# Fitting a nanobody to a PqqA binding protein

The starting design is a 117-residue nanobody that sits against a bacterial PqqA binding protein using all three of its binding loops, the CDRs. Every structure and binding outcome here is a computed prediction, with nothing measured in a lab.

Target sequence: MHDNDIPAIAPLYRFQWEEAQNCYVLLYPEGMIKLNLSAGEILEHCNGKLNINAIIALLQQKYPQANLANDVREFLETAHNNGWLSTEN

Starting design: EVQLVESGGGLVQPGRSLTLSCAASGFSVFFYTTGWYRQAPGKQRELVAAIDGDRTDYADSVKGRFTISRDNAKNSIYLQMNSLRPEDTALYYCAARGWSPNSKIYWGQGTQVTVSS

Predicted complex (target, then binder):
């Protein structure tokens, strides 16, 4: 994935907060993927409207003391390789 | 690669305080579920405290006495231990897990805390 890519949750998956599990999840027909709060916050910005640079900038503005860029890129690459994300190019 | 290095352990009298530190490298403490476990001789390793985003969780035996915190700028987590008791004597481990509950747990080598008169 490249910083100009615009990620969105892939059509097979539904991203939401799951009260019964007390965490963010990705739902698909055969199951559920549980995520920690930080991963869920990244995925909330994967809305098909923001490129990866913009997502990093928003998170970095919210957490100015952290160095997030490489971790966000690594997570998004993993999520894309798992088929959780689609991108426009 | 992923490394966790604990420090701050030692010998302390009952009722006193101690702060443990865990310096992380190879990942961001913001993106991982991180925490402290402890193991007393002859006992199983048990969770003491965990932090994930802005959520914290504590074992009942330490609630109200211990506080976990995170410093994203230093990529470190801390355990403030107040009102220490002899029962808190243990080897304390820093631990980290990625963003999934099924992810591998990474462990530090541990720092000894001994609470004795």
């Amino acid at each position: 994935m490249h910083d100009n890519d615009i990620p969105a949750i892939a059509p097979l998956y539904r991203f939401q907060w799951e009260e019964a599990q007390n965490c963010y999840v990705l739902l698909y027909p055969e199951g559920m993927i549980k995520l920690n709060l930080s991963a869920g916050e990244i995925l909330e910005h994967c809305n098909g409207k923001l490129n990866i640079n913009a997502i990093i900038a928003l998170l970095q503005q919210k957490y100015p003391q952290a160095n997030l860029a490489n971790d966000v890129r690594e997570f998004l690459e993993t999520a894309h390789n798992n088929g959780w994300l689609s991108t426009e190019n | 690669e992923v490394q966790l290095v604990e420090s701050g352990g030692g010998l302390v009298q009952p009722g006193r305080s101690l702060t443990l530190s865990c310096a992380a490298s190879g990942f961001s403490v913001f993106f991982y579920t991180t925490g402290w476990y402890r193991q007393a001789p002859g006992k199983q390793r048990e969770l003491v405290a965990a932090i994930d985003g802005d959520r914290t969780d504590y074992a009942d035996s330490v609630k109200g006495r211990f506080t976990i915190s995170r410093d994203n700028a230093k990529n470190s987590i801390y355990l403030q231990m107040n009102s220490l008791r002899p029962e808190d004597t243990a080897l304390y481990y820093c631990a980290a897990r990625g963003w999934s509950p099924n992810s591998k747990i990474y462990w530090g080598q541990g720092t000894q805390v001994t609470v004795s008169s």

Residues are numbered sequentially along each chain, not by an antibody scheme, and belong to the binder unless marked as the target's.

In CDR1, Phe30 rests on target Ser38 and Tyr63, while Phe31 lies against two target helices. CDR2 brings Asp52 and Arg55 to target Leu37. In CDR3, Trp99 forms a backbone hydrogen bond with target Asn36 and covers target Ala39, Phe75 and Thr78. Each variant is built on, and compared with, the best design so far: the working design.

## CDR3 and the target backbone

With P101S, the binder is predicted to hold the target more tightly. Proline only leans on target Lys34, whereas serine also hydrogen-bonds to that residue's backbone. A likely reason is that serine has the backbone NH that proline lacks. P101S joins the working design.

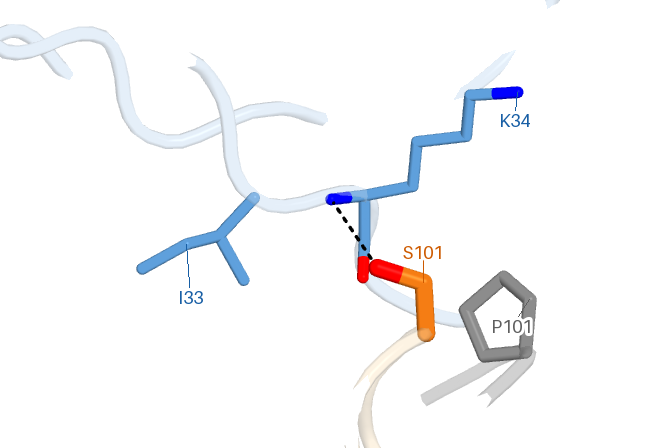
P101S beside target Ile33 and Lys34, with the old side chain gray, the new one orange and target residues blue. The close-ups each come from a single predicted structure, whose polar contacts are dashed; the text follows the consensus of the predictions, so the two can differ.

For W99Y, computed binding is about unchanged. Tyrosine keeps the backbone bond and the packing on target Ala39 and Phe75, apparently giving up target Glu74 and Thr78 at little cost. Trp99 stays.

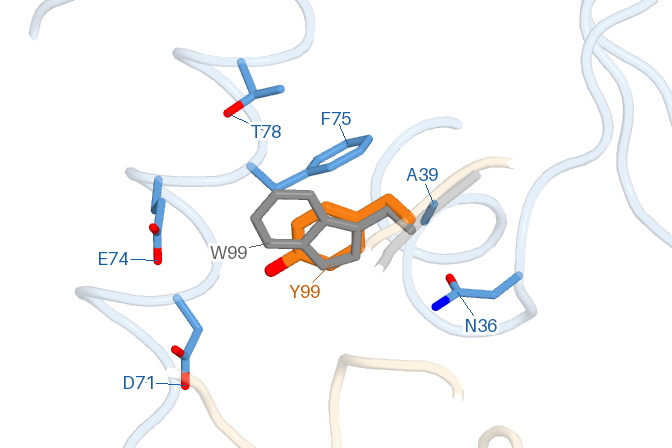
W99Y with target Asn36, Ala39, Glu74, Phe75 and Thr78.

## Around target Asn36, Leu37 and Asp71

The pair T33V/R55F is modelled as destabilizing for binding. Valine lacks the hydroxyl that bonds Thr33 to target Asn36. Phenylalanine loses Arg55's bond to the backbone of target Asn22 and only grazes target Leu37. Either loss could matter, and neither substitution is kept.

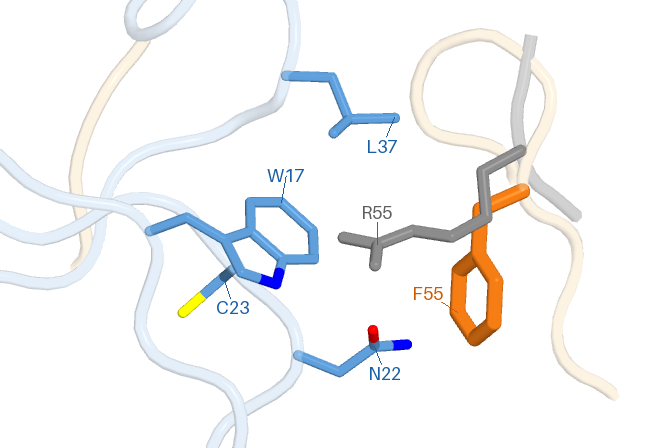
R55F with target Trp17, Asn22 and Leu37.

With D52Y, the binder is expected to bind far more weakly. Asp52 fits against target Asn36 and Leu37 and hydrogen-bonds to the latter's backbone. A bulky ring may not fit there, but the variant cannot be placed reliably enough to tell. Asp52 stays.

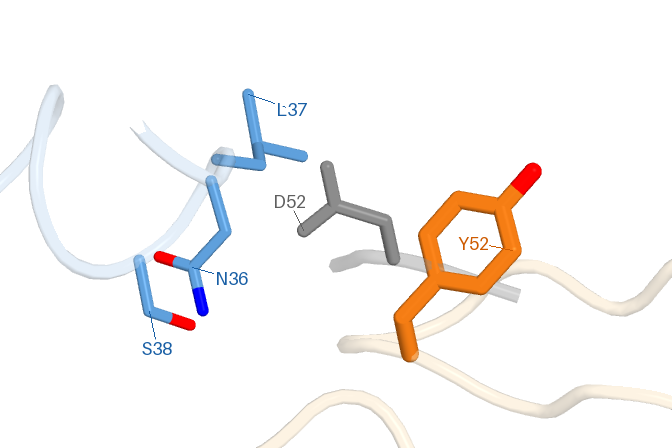
D52Y with target Asn36, Leu37 and Ser38.

S28T leaves predicted binding about level with the working design. Threonine gains a hydrogen bond to target Asp71, which serine hardly reaches, and a backbone bond to target Ser38 passes from Phe30 to Phe31. With no clear gain, Ser28 remains.

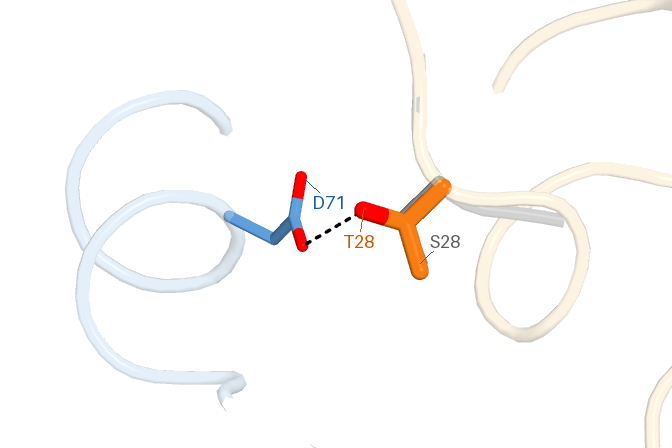
S28T beside target Asp71.

The computed verdict on W99V is destabilizing, so it is dropped. Valine keeps and loses the same target partners as tyrosine did, so contacts alone do not explain the difference. A broad ring may cover target Ala39 and Phe75 more fully than a short branch.

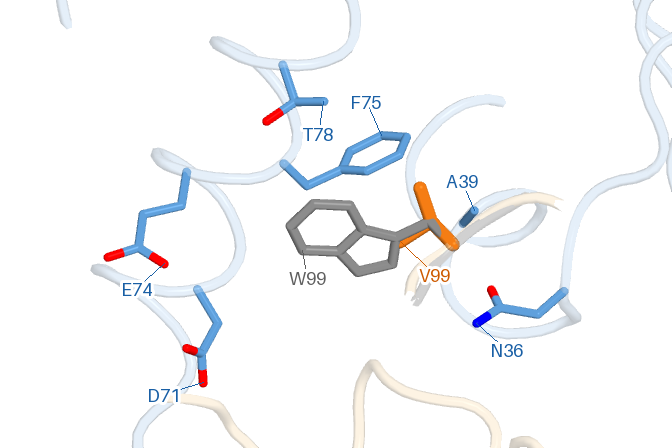
W99V with target Asn36, Ala39, Glu74, Phe75 and Thr78.

With R55S/G98K, the predicted grip loosens. Lys98 makes a salt bridge to target Glu74 in place of glycine's backbone bond to target Asn36, but Ser55 finds no lasting partner, and CDR1 loses contacts with target Ser38 and Ile42. The new charge pair seemingly cannot offset these losses, and both substitutions are discarded.

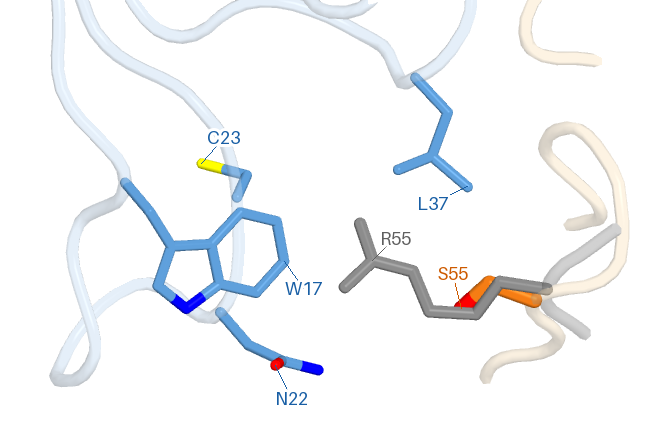
R55S with target Trp17, Asn22 and Leu37.

For D52Y/N102Y, computed binding is greatly weakened. Asn102 only brushes target Ile33 beforehand, and neither tyrosine can be located with confidence afterward. D52Y alone fares similarly, so this rejected pair says little about position 102.

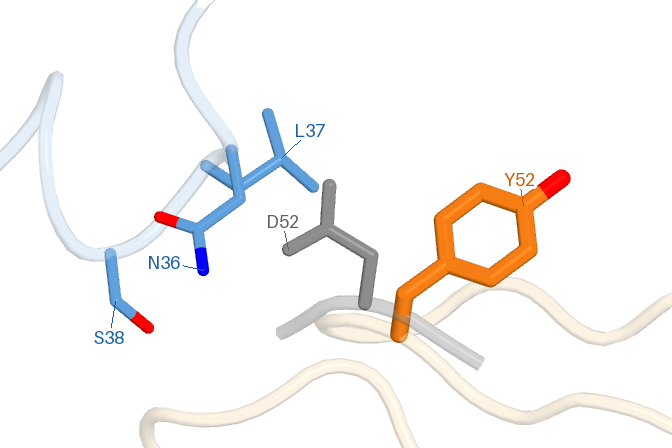
D52Y, from the paired variant, with target Asn36, Leu37 and Ser38.

## CDR1 and CDR3 along the helices and strand

F31M/S100T is predicted to stabilize binding. Flexible Met31 keeps the backbone bond to target Asn36 and trades packing on target Ser38, Leu68 and Val72 for target Phe75. Thr100, a methyl group larger than serine, settles against target Ile33 and Trp84, which were only skimmed before. Better nonpolar fit at either site could account for the gain, and both are carried forward.

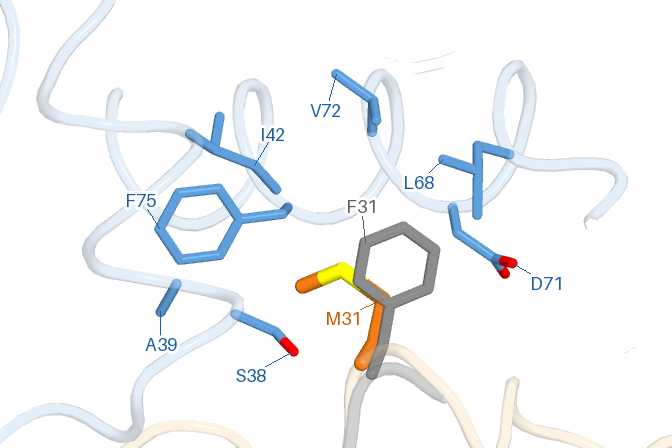
F31M with target Ile42, Leu68, Asp71, Val72 and Phe75.

With S28H/G98Y, the binder is expected to hold on much less tightly. His28 loses the hydrogen bond that serine now makes to target Asp71, Tyr98 scarcely meets target Phe75, and Thr100 comes off target Trp84. These sites may have little room for rings, though the effects cannot be separated. The pair is dropped.

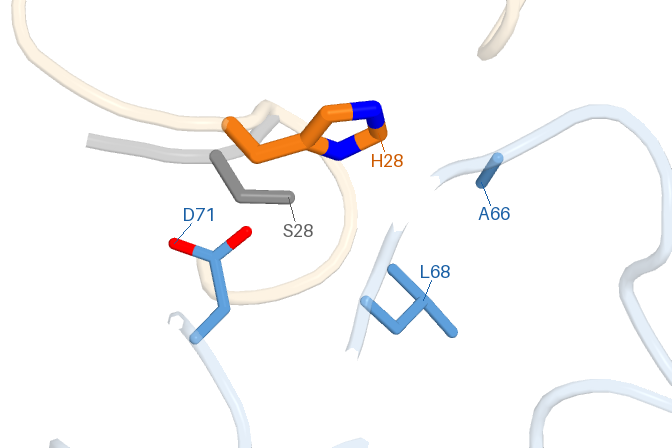
S28H with target Ala66, Leu68 and Asp71.

For S101D, the predicted binding is essentially unchanged. Aspartate keeps the same backbone bond and packing with target Lys34, suggesting that the main chain does the work here. Ser101 stays.

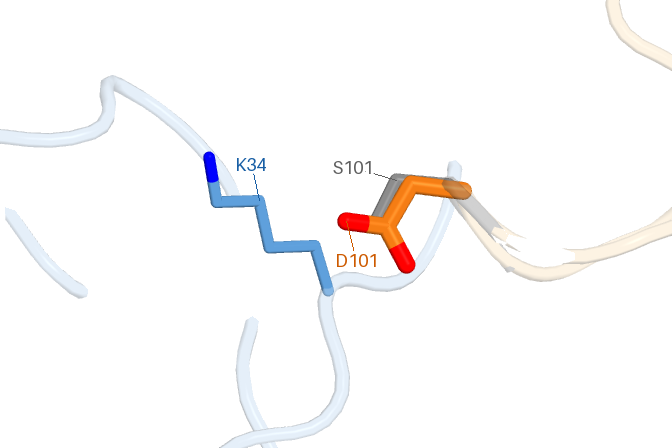
S101D beside target Lys34.

W99F is computed to be stabilizing. Phenylalanine retains tryptophan's partners and adds target Trp84, so a compact nonpolar ring appears to suit this patch. Asp52 and Gly53 also gain hydrogen bonds to target Ser38, although Asp54 comes close to the like-charged target Glu41. Phe99 enters the working design.

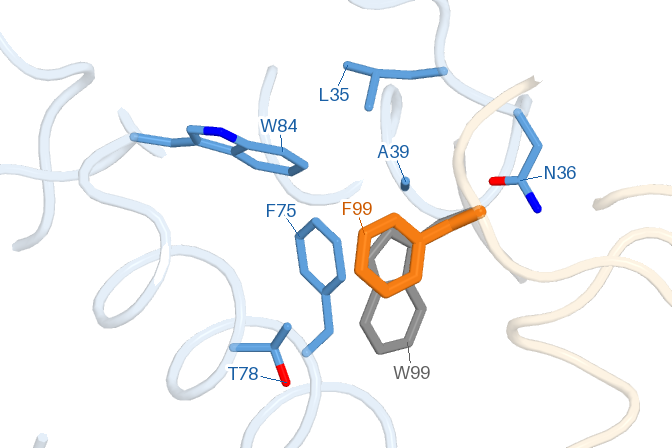
W99F with target Asn36, Ala39, Phe75, Thr78 and Trp84.

With F99L, predicted affinity falls sharply. Leucine still touches target Ala39 and Phe75 but misses target Thr78 and Trp84. Thr33 and Gly53 lose their hydrogen bonds, while Gly98 gains one. Being nonpolar seems insufficient without the ring's shape, and Phe99 stays.

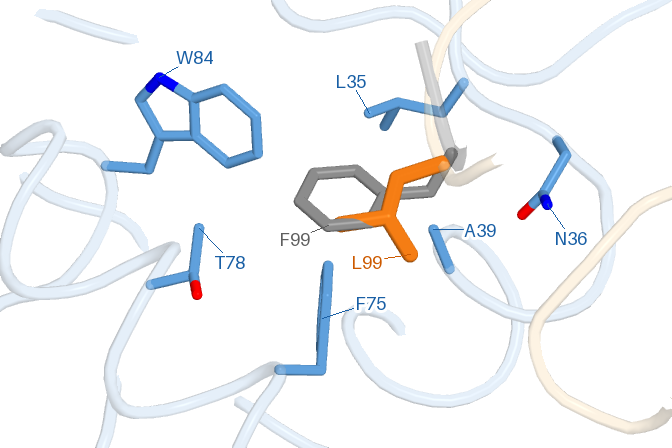
F99L with target Asn36, Ala39, Phe75, Thr78 and Trp84.

## Around target Ser38 and Tyr63

D52G/G53Y leaves computed binding far weaker than the working design's. Tyr53 makes new packing and hydrogen bonds with target Glu41 and Tyr63, but Gly52 gives up aspartate's bonds to the backbone of target Leu37 and Ser38, and CDR1 loses contacts too. Removing Asp52 is a plausible cause, given the D52Y result, though it is not isolated here. Neither substitution is kept.

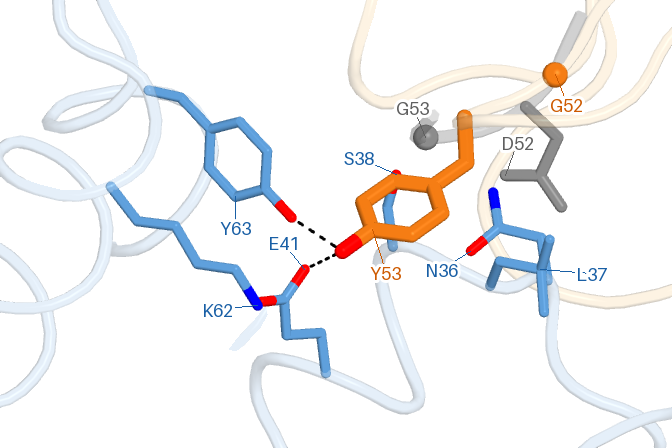
D52G/G53Y with target Asn36, Leu37, Ser38, Glu41 and Tyr63.

The modelled verdict on F30A is stabilizing. Alanine sheds the ring's packing on target Ser38 and Leu68, yet keeps the backbone bond to the former and still touches target Tyr63. Ser28 now reaches target Leu68, and Met31 gains a backbone bond to target Ser38 while leaving target Ile42 and Phe75. The smaller side chain may let the loop reseat. F30A is carried forward.

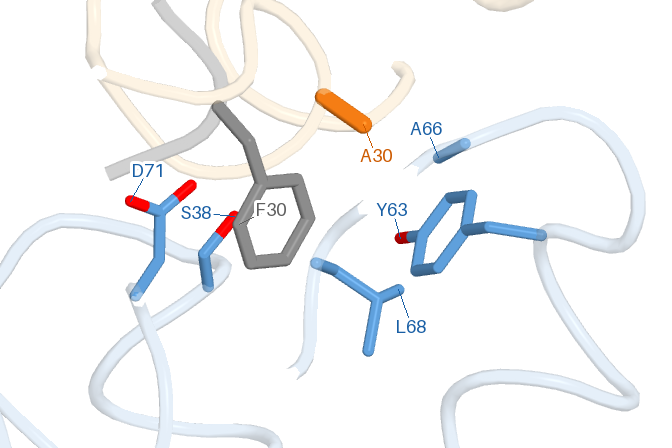
F30A with target Ser38, Tyr63 and Leu68.

With F99Y, the binder is predicted to bind less well. Phe99 by now touches target Ser38, Ile42 and Asp71 as well as target Ala39 and Phe75. Tyrosine keeps only the latter pair's packing and adds a hydrogen bond to the backbone of target Asp71. Its hydroxyl may displace the ring, and the variant is set aside.

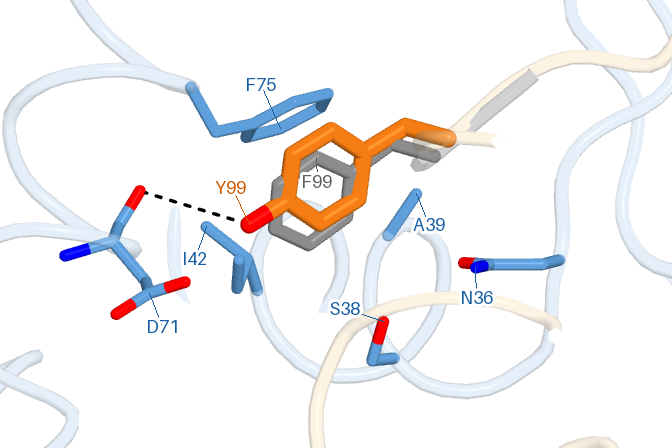
F99Y with target Ser38, Ala39, Ile42, Asp71 and Phe75.

For F99H, computed binding is weakened. Histidine hydrogen-bonds to target Ser38 but no longer lies against target Ile42 or Asp71, and Ala30 loses its bond to target Ser38. A polar contact again seems a poor trade for packing, so Phe99 remains.

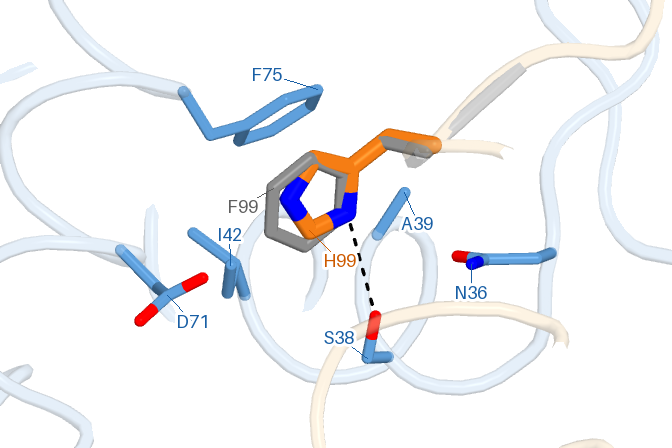
F99H with target Ser38, Ala39, Ile42, Asp71 and Phe75.

## The charged flanks

F27N is modelled as strongly destabilizing for binding and is dropped. Phe27 hardly meets the target, whereas asparagine hydrogen-bonds to target Asp71 and Glu74. However, Ser28, Met31 and Phe99 all lose contacts, which suggests that the phenylalanine supports the shape of CDR1 from within.

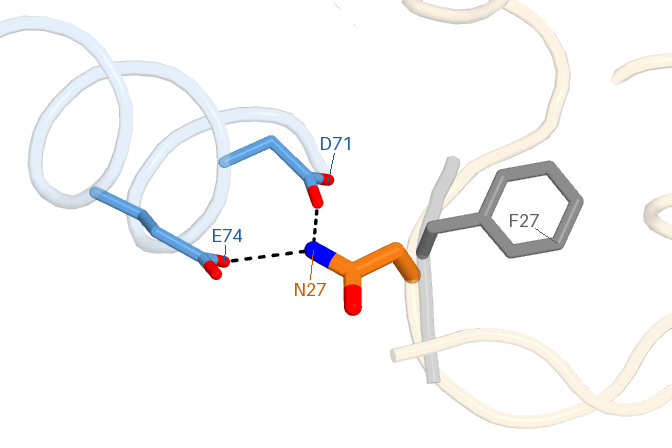
F27N with target Asp71 and Glu74.

With S101E, the binder is expected to bind much as before. Glutamate keeps the backbone pairing with target Lys34 and adds packing and hydrogen bonding there, while Thr100 slips off target Ile33. Ser101 is retained.

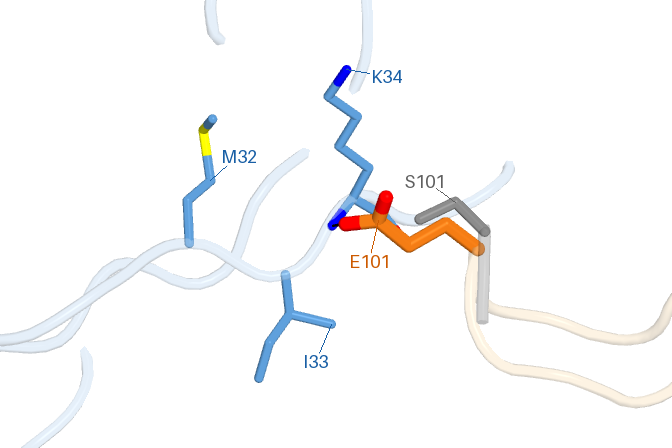
S101E with target Met32, Ile33 and Lys34.

## The whole interface

The best design overall carries F30A/F31M/W99F/S100T/P101S. It is predicted to bind far better than the starting design, and its interface is modelled with confidence.

Final design: EVQLVESGGGLVQPGRSLTLSCAASGFSVAMYTTGWYRQAPGKQRELVAAIDGDRTDYADSVKGRFTISRDNAKNSIYLQMNSLRPEDTALYYCAARGFTSNSKIYWGQGTQVTVSS

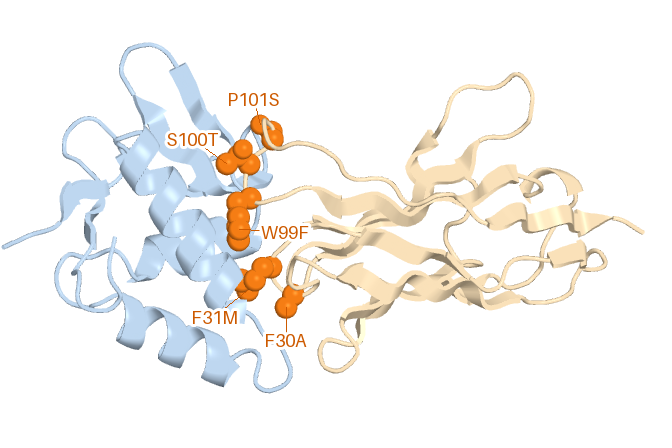
The final complex, with the target pale blue, the binder pale orange and side chains that differ from the start as orange spheres.

The predictions favor a binder that hydrogen-bonds along the target's Lys34 to Ser38 stretch, largely through its own backbone, and covers the neighboring nonpolar surface. Position 99 does best with phenylalanine against target Ala39, Ile42 and Phe75, ahead of larger, more polar or aliphatic side chains. Position 101 seems to need a free backbone NH, with serine, aspartate and glutamate about equal. Alanine is preferred to phenylalanine at 30, and Met31 and Thr100 are favored as a pair.

They also favor keeping Asp52 against the backbone of target Leu37, and Phe27 behind CDR1. The case for Thr33, Arg55 and small residues at 28, 53 and 98 is less certain, because the setbacks there come from paired substitutions. The moves to avoid are proline at 101, a bulky ring at 52, and new polar contacts that come at the expense of the existing backbone bonds and packing.